Mutating a minibinder against a Rubrivirga thioredoxin family protein

The starting design was a 71-residue minibinder that sat with its first strand along an exposed strand of the target, a thioredoxin family protein from an unclassified Rubrivirga. All structures here were modelled, so every effect on binding is a prediction rather than a measurement.

Target sequence: MRLVALLLTLAAPPALAQVEWAPLPAALEAAEAQDRPALVYVQAAWCGPCRRLERETFADPAVQDRLRRFTRARLTVDDRDRQHRVDAWRLSEAEWAAHYGAEATPTLVFLAPDGTVLGRQFGFLPSSGLLPILDTALAAAAPAPPEGETRR

Starting design: QNPYEGYNAFYFNSKDGKPLIEVYWTEKGDYVYVYYVDKDGKLLKSEKVKKSKFSYEDVFKEVAKYVKENQ

Folding the sequences together gives this model.
């Protein structure tokens, strides 16, 4: 009787229940090492639109699927105590947020694998607004094939 | 009142870190405003896109095309 042998192949519809965030240096190091873009989320506990973004938009499985394509760090915009070292600089989270031009919340900062700032998005968005923005950043971060490599 | 209630701003750069495109809208506004800039930040053109006719996906498909062509 082969009742449920095939059901074992269904063991993994793995949607993340919530978005996971790494410390900034770890996210940037992983981005470069893995040739992946990075996303830096700048927020604060007092930021109502941030809580809405997390509750409504980041909870969407389609958004989570896109977010997994980035390495991911979170910064608290006004935290002057928690510090991170990146290369020669040790800065607070507030100072890193300022470095990325992300002093308002919520802000998503899009980085190339080498740490170059590709762009940023300020404000609350539902999934329908955020998905095309994430796709734009992912497309821009993807390496273009060399022209001489593509042959007919 | 809060003039920034529901305000959204999207900025995207060239690989040099120079502005390429800026997109602005409010949650309650009828339009999405798209500003195309040169490497010095000078306005090349702008568009006022009516939300009743074009989705965010439509707008950002064109934004993505512009970004790709100017990387």
């Amino acid at each position: 009787m082969r009742l449920v042998a095939l059901l074992l192949t269904l063991a993994a519809p793995p949607a993340l229940a919530q978005v996971e965030w790494a410390p900034l240096p770890a996210a940037l190091e992983a981005a470069e090492a893995q040739d992946r873009p990075a996303l830096v989320y700048v927020q604060a506990a007092w930021c109502g639109p941030c809580r809405r973004l997390e509750r409504e938009t980041f909870a969407d499985p389609a958004v989570q699927d896109r977010l997994r394509r980035f390495t991911r760090a979170r910064l608290t915009v006004d935290d002057r105590d928690r510090q991170h070292r990146v290369d020669a600089w040790r800065l607070s989270e507030a100072e890193w947020a300022a470095h990325y031009g992300a002093e308002a919340t919520p802000t998503l900062v899009f980085l190339a694998p080498d740490g170059t700032v590709l762009g940023r998005q300020f404000g609350f968005l539902p999934s329908s607004g955020l998905l095309p923005i994430l796709d734009t950043a992912l497309a821009a971060a993807a390496p273009a094939p060399p022209e001489g490599e593509t042959r007919r | 009142q809060n003039p920034y209630e529901g305000y959204n701003a999207f900025y995207f750069n060239s690989k040099d870190g120079k502005p390429l495109i800026e997109v602005y809208w409010t949650e309650k506004g009828d339009y999405v405003y798209v500003y195309y800039v040169d490497k010095d930040g000078k306005l090349l053109k702008s568009e006022k896109v009516k939300k009743s006719k074009f989705s965010y996906e439509d707008v950002f498909k064109e934004v993505a095309k512009y970004v790709k062509e100017n990387q």

The binder's Ala9, Tyr11 and Asn13 made backbone hydrogen bonds with the target's Phe122, Arg120 and Leu118, respectively. Between them, binder residues Phe10 and Phe12 reached toward a neighboring target helix, which also met Phe60 and Ala64 of the binder's helix. At one end, the binder's Asn8 and Trp25 lay against the target's Leu125. Each candidate was made from the best design so far, the parent sequence, and compared with it.

The Tyr11Trp + Ala64Val candidate was predicted to be a far worse binder than the parent sequence. Trp11 kept the strand's backbone bond and packing with the target's Arg120 and also reached Phe122, while Val64 rested on the target's Thr136 as alanine had. Both side chains were bulkier, but the contacts did not explain the drop or show which mutation caused it.

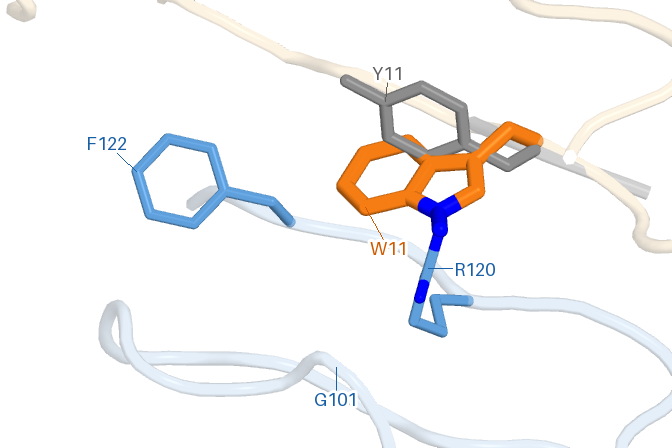
Tyr11Trp near the target's Gly101, Arg120 and Phe122, with the old side chain gray, the new one orange and target residues blue. Throughout, dashed lines are the polar contacts of just the one model drawn; only those that persist from model to model count as bonds in the text.

Carrying Thr26Ser, the binder formed a weaker predicted interaction than the parent sequence did. Neither residue at this second-strand position had a steady contact with the target. Threonine's branched side chain generally suits strands better than serine's, so the cost may have arisen within the binder's own fold.

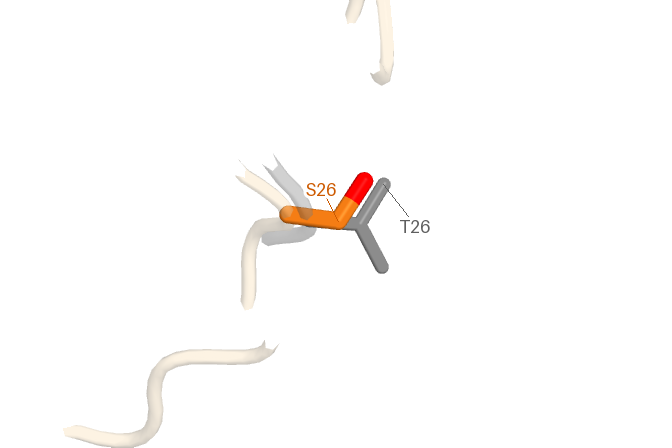
Thr26Ser, with no target residue close enough to draw.

Ala9Ser + Glu57Lys made for a worse predicted binder. Ser9 preserved the backbone pairing with the target's Phe122, and Lys57, on the binder's helix, only grazed the target's Pro132, as glutamate had. The added hydroxyl and the reversed charge found no new partners, and the contacts left the decline unexplained.

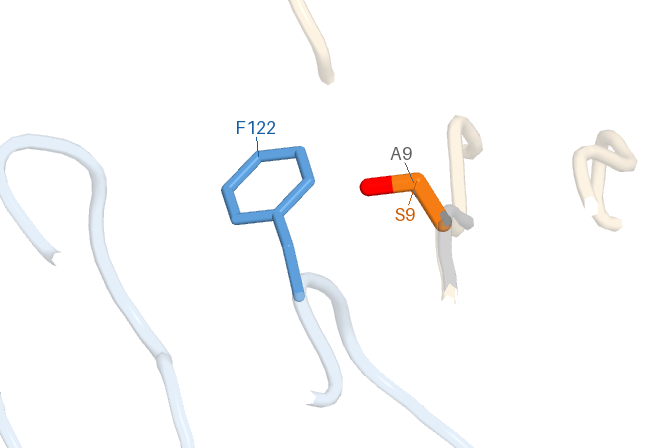
Ala9Ser beside the target's Phe122.

Checked in silico, Val67Glu + Gln71Asn looked like a downgrade. Both positions, near the binder's C-terminus, lost their faint contact with the target's Ala140. Elsewhere, the binder's Tyr56 gained packing on Pro132 and Ile133, and Asn8 traded its hydrogen bond to Gln121 for one to the Phe122 backbone. Binder residue Phe12 left Ala137, and Asn13 lost its bond to the Val117 backbone. The pair seemed to have disturbed the fit well beyond the mutated sites.

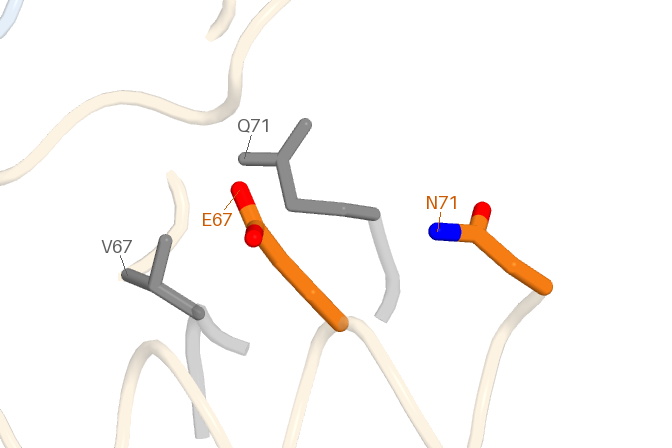
Val67Glu + Gln71Asn, with the old binder laid onto the new pose and no target residue close enough to draw.

In simulations of the complex, Asn8Ser + Phe12Met was predicted to bind more favorably than the parent sequence. Ser8 kept the hydrogen bond to the target's Phe124 backbone but gave up asparagine's bond to Gln121 and its packing on Gly123 and Leu125. Where Phe12 had pressed on the target's Leu118, Gly119, Ala137 and Ala140, Met12 made only light contact.

Meanwhile, the binder's Phe10 gained packing on Phe110 and Arg120 and its Tyr4 reached Ala104, although Ala64 left Thr136. A smaller residue and a more flexible one may have let the strand settle around Phe10, but neither could be credited alone. Both were carried forward.

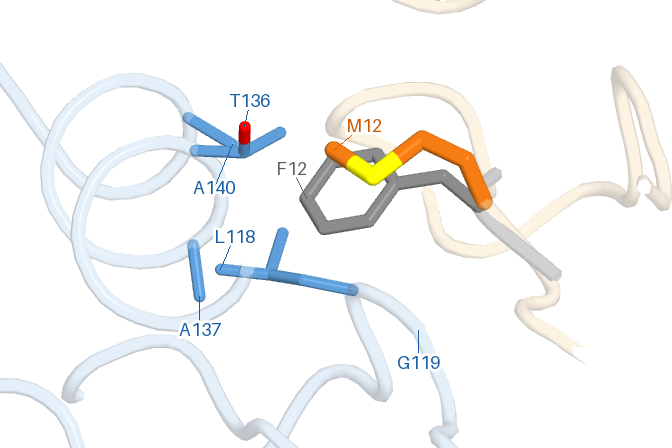
Phe12Met among the target's Leu118, Gly119, Thr136, Ala137 and Ala140.

The Phe60Leu candidate was a better predicted binder than its parent sequence. Leucine packed on the same target helix residues as phenylalanine had, Pro132 and Ile133, and the binder's Lys15 gained a hydrogen bond to the Ala140 backbone. A smaller hydrophobic side chain probably let the helices fit together more comfortably while still covering this nonpolar patch. Leu60 joined the parent sequence.

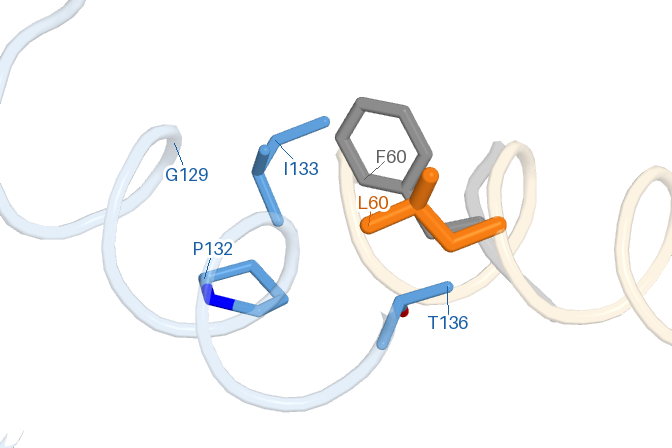
Phe60Leu facing the target's Gly129, Pro132, Ile133 and Thr136.

With Gln1Trp, the computed interaction roughly matched that of the parent sequence. Neither glutamine nor tryptophan made steady contact with the target from the binder's N-terminus, so the large ring apparently had nothing to bury itself against. The parent sequence kept Gln1.

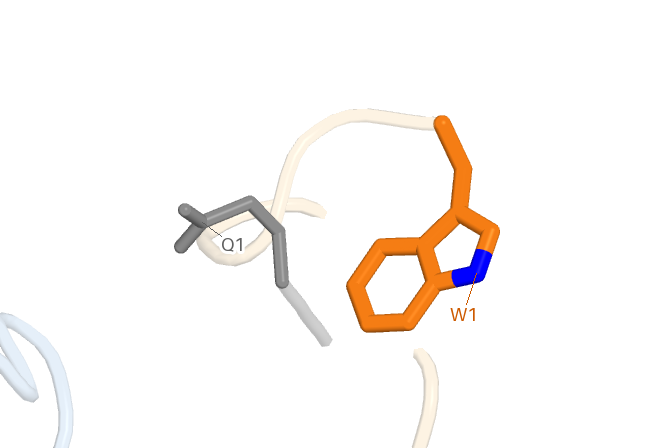
Gln1Trp, with the old binder laid onto the new pose and no target residue near enough to show.

Tyr11Trp, this time by itself, made for a worse predicted binder. Once again tryptophan retained tyrosine's backbone bond and packing with the target's Arg120 and added contact with Phe122. The contacts gave no clear reason for the loss, but they showed that touching more of the target did not guarantee a better prediction.

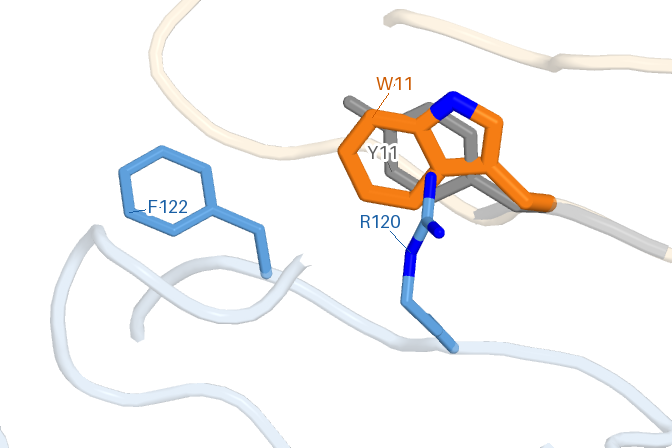
Tyr11Trp beside the target's Arg120 and Phe122.

Asp16Thr + Trp25Val looked like a large downgrade in silico. The model could no longer place the binder reliably. In the parent sequence, Asp16 had only brushed the target's Thr116 from a loop, whereas Trp25 had packed on Leu125 from the second strand. Losing that broad hydrophobic ring seemed the likelier cause, though the mutations were never separated.

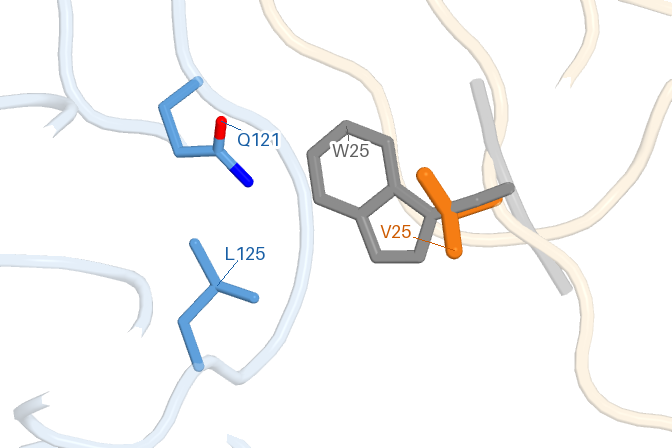
Trp25Val laid onto the earlier design's pose, near the target's Gln121 and Leu125.

The Ser8Tyr + Leu60Arg candidate was computed to bind far less favorably than the parent sequence, and no dependable pose emerged. A large ring replaced the small serine that had bonded to the target's Phe124 backbone, and a charged side chain replaced the leucine on Pro132 and Ile133. Either crowding at the strand or charge on a nonpolar patch could have been enough.

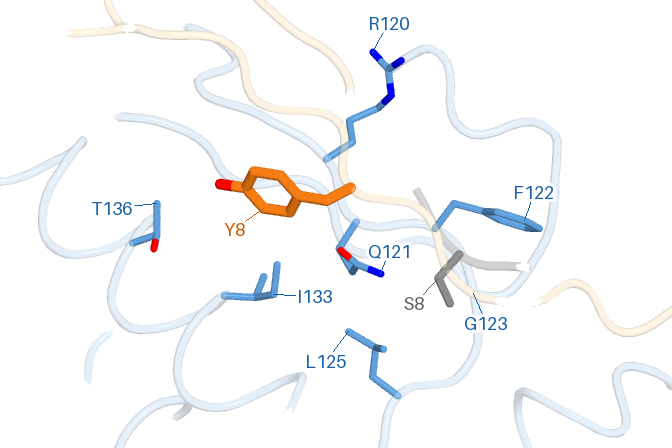
Ser8Tyr laid onto the earlier design's pose, with target residues including Gln121, Phe122, Gly123 and Leu125.

Ala64Arg was expected to be a better binder than the parent sequence. Ala64 had by now no steady target contact, but arginine reached from the binder's helix to pack on the target's Thr136 and hydrogen-bond with it. The binder's Leu60 also gained contact with Thr136, while Tyr4 lost its packing on Phe122. Arginine's long stem and polar tip plausibly suited threonine, which offers both a methyl and a hydroxyl group. This mutation was kept.

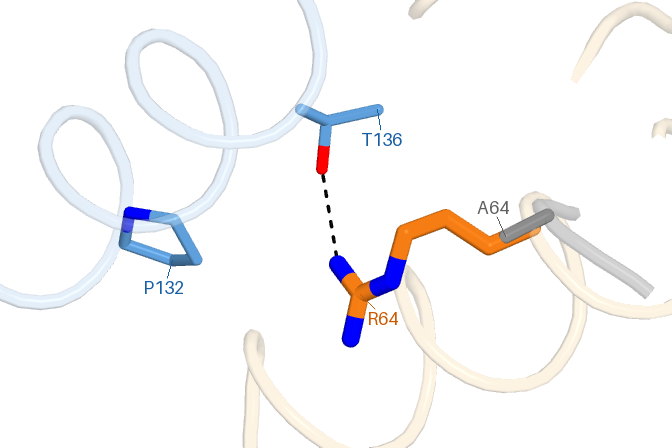
Ala64Arg near the target's Pro132 and Thr136.

Carrying Ala9Leu, the binder had a much weaker predicted interaction than the parent sequence. Leu9 still paired with the target's Phe122 backbone, but the hydrogen bond that Ala9's backbone now made to Gln121 disappeared. The larger side chain gained no packing and may have nudged the strand out of its preferred position.

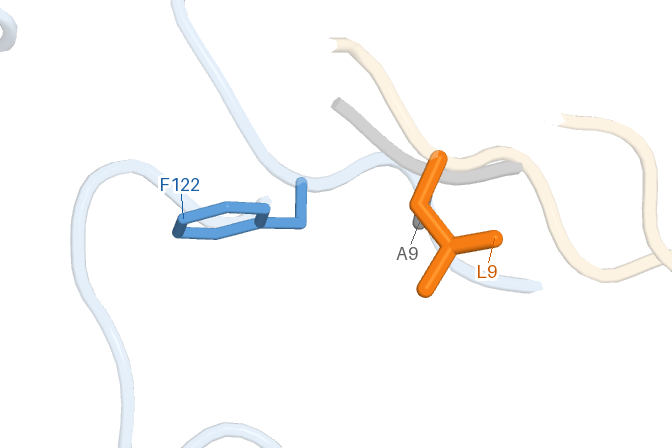
Ala9Leu next to the target's Phe122.

Leu60Lys made for a far worse binder in the prediction. Leucine had nestled against the target's Pro132, Ile133 and Thr136, whereas the lysine variant adopted a different pose, with Lys60 against Trp89. Burying a charge is costly, which probably made the original arrangement untenable. The earlier candidate containing Leu60Arg was consistent with that reading.

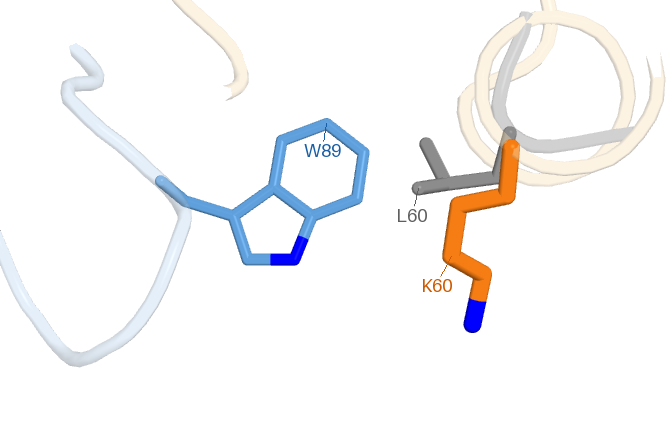
Leu60Lys by the target's Trp89, with the old binder laid onto the new pose.

Checked in silico, Ser8Asn + Met12Phe, which restored two starting residues, came out as a downgrade. Ser8 had only skimmed the target's Phe122, Gly123 and Phe124, while Asn8 bonded to Gln121 and the Phe124 backbone and packed on Leu125. Phe12 kept methionine's contact with Thr136 and added Ala140. Yet the binder's Phe10, between them, lost its packing on Phe110, Arg120 and Thr136. This mirrored the forward change and suggested that seating Phe10 mattered more than its neighbors' extra contacts.

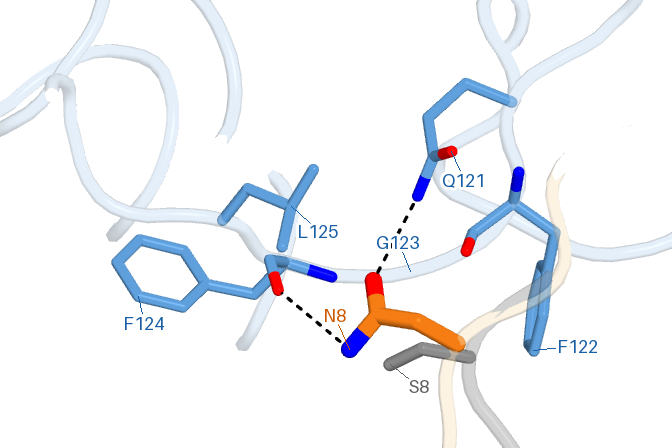
Ser8Asn beside the target's Gln121, Phe122, Gly123, Phe124 and Leu125.

In simulations, Tyr11Asp + Ser14Leu was predicted to bind far less favorably than the parent sequence, with no trustworthy placement on the target. Tyr11 had both paired with and lain against the target's Arg120, while Ser14, in a loop, had just grazed Leu118. Aspartate might seem a natural partner for arginine, but it lacks tyrosine's flat packing surface and is a poor strand former. That may explain the result, although Ser14Leu could also have contributed.

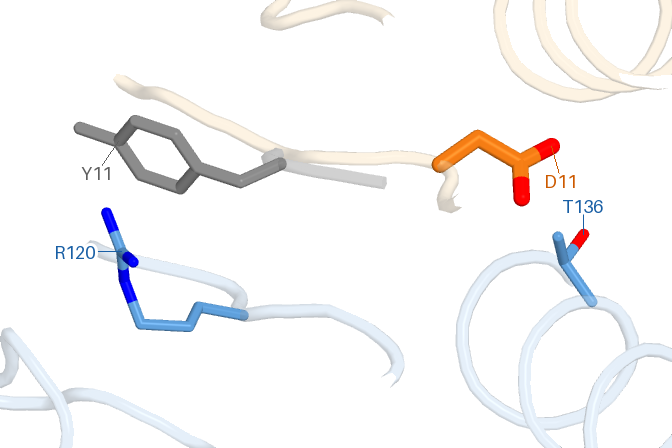
Tyr11Asp laid onto the earlier design's pose, with the target's Arg120 and Thr136.

The Phe10Val candidate was predicted to be a much worse binder than the parent sequence, and its pose was uncertain. Phe10 had bridged the target's strands and helix, touching Phe110, Arg120, Gln121, Ile133 and Thr136. Valine is hydrophobic and suits strands, but it was probably too short to fill that space.

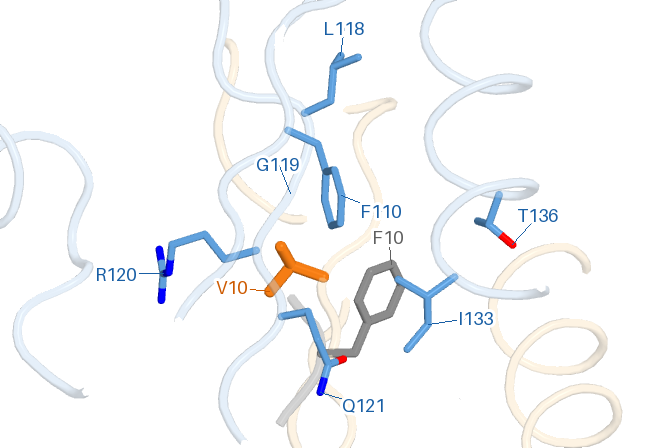
Phe10Val laid onto the earlier design's pose, among target residues including Phe110, Arg120, Gln121, Ile133 and Thr136.

With Asn13Lys, the modelled interaction was far weaker than that of the parent sequence, and the binder had no reliable position. At the end of the binder's strand, Asn13 had paired with and packed on the target's Leu118, and had hydrogen-bonded to the Val117 backbone. A short amide suits such close bonding to a backbone, which long, flexible lysine probably could not reproduce.

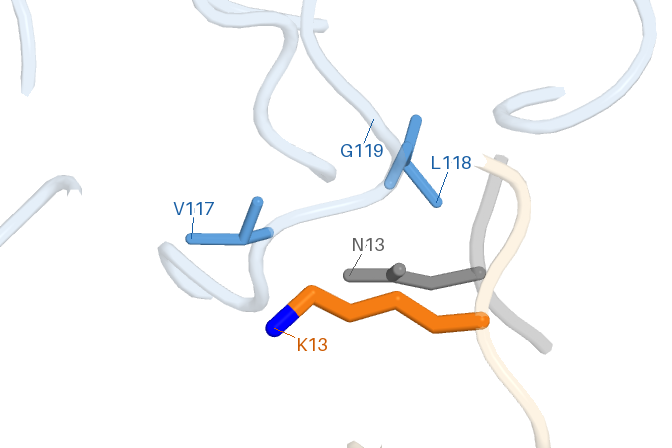
Asn13Lys laid onto the earlier design's pose, near the target's Val117, Leu118 and Gly119.

Ser8Val made for a far worse predicted binder, again without a convincing pose. Serine had sat only lightly against the target's Phe122, Gly123 and Phe124, so lost contacts explained little. Both serine and asparagine had supported a pose here, whereas the valine and tyrosine candidates had not, suggesting that the site needed a compact, polar residue.

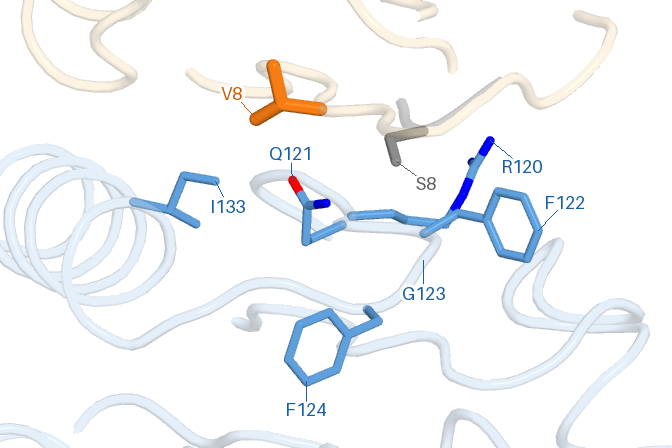
Ser8Val laid onto the earlier design's pose, with target residues including Gln121, Phe122, Gly123 and Phe124.

The best design overall carried Asn8Ser + Phe12Met + Phe60Leu + Ala64Arg. It was predicted to bind far better than the starting design, with a confidently modelled interface.

Final design: QNPYEGYSAFYMNSKDGKPLIEVYWTEKGDYVYVYYVDKDGKLLKSEKVKKSKFSYEDVLKEVRKYVKENQ

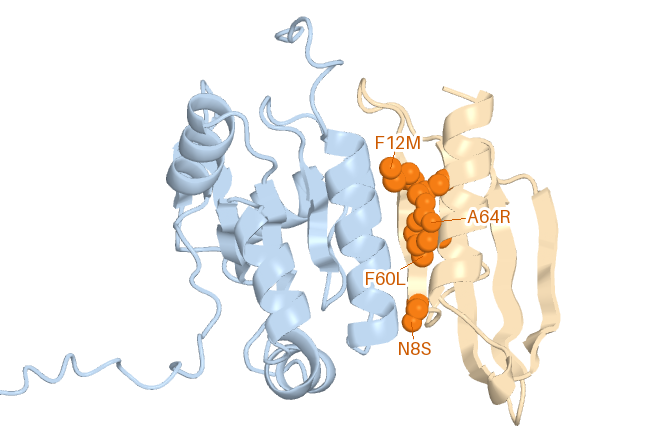
The final complex, with the target pale blue, the binder pale orange and the side chains that differ from the start as orange spheres.

For this target, the predictions favored a binder strand paired with the target's Leu118, Arg120 and Phe122. Along that strand they favored small Ala9, a large aromatic Phe10 reaching between the target's strands and helix, Tyr11 against Arg120, and the short amide of Asn13 near Val117. Ser8 and Met12 were preferred as a pair, apparently because they let Phe10 settle.

On the binder's helix, the predictions favored a moderately sized hydrophobic Leu60 over the target's Pro132 and Ile133, and a long, hydrogen-bonding Arg64 at Thr136. The binder's Trp25 and Tyr56 covered the target's Leu125, Glu57 rested on Pro132, and Lys15 bonded to the backbone of Ala140 and Ala142, though none of these was tested alone. The changes to avoid, by these predictions, were charge at binder position 60, branched or bulky hydrophobic residues at 8 and 9, a smaller side chain at 10, tryptophan at 11 and lysine at 13.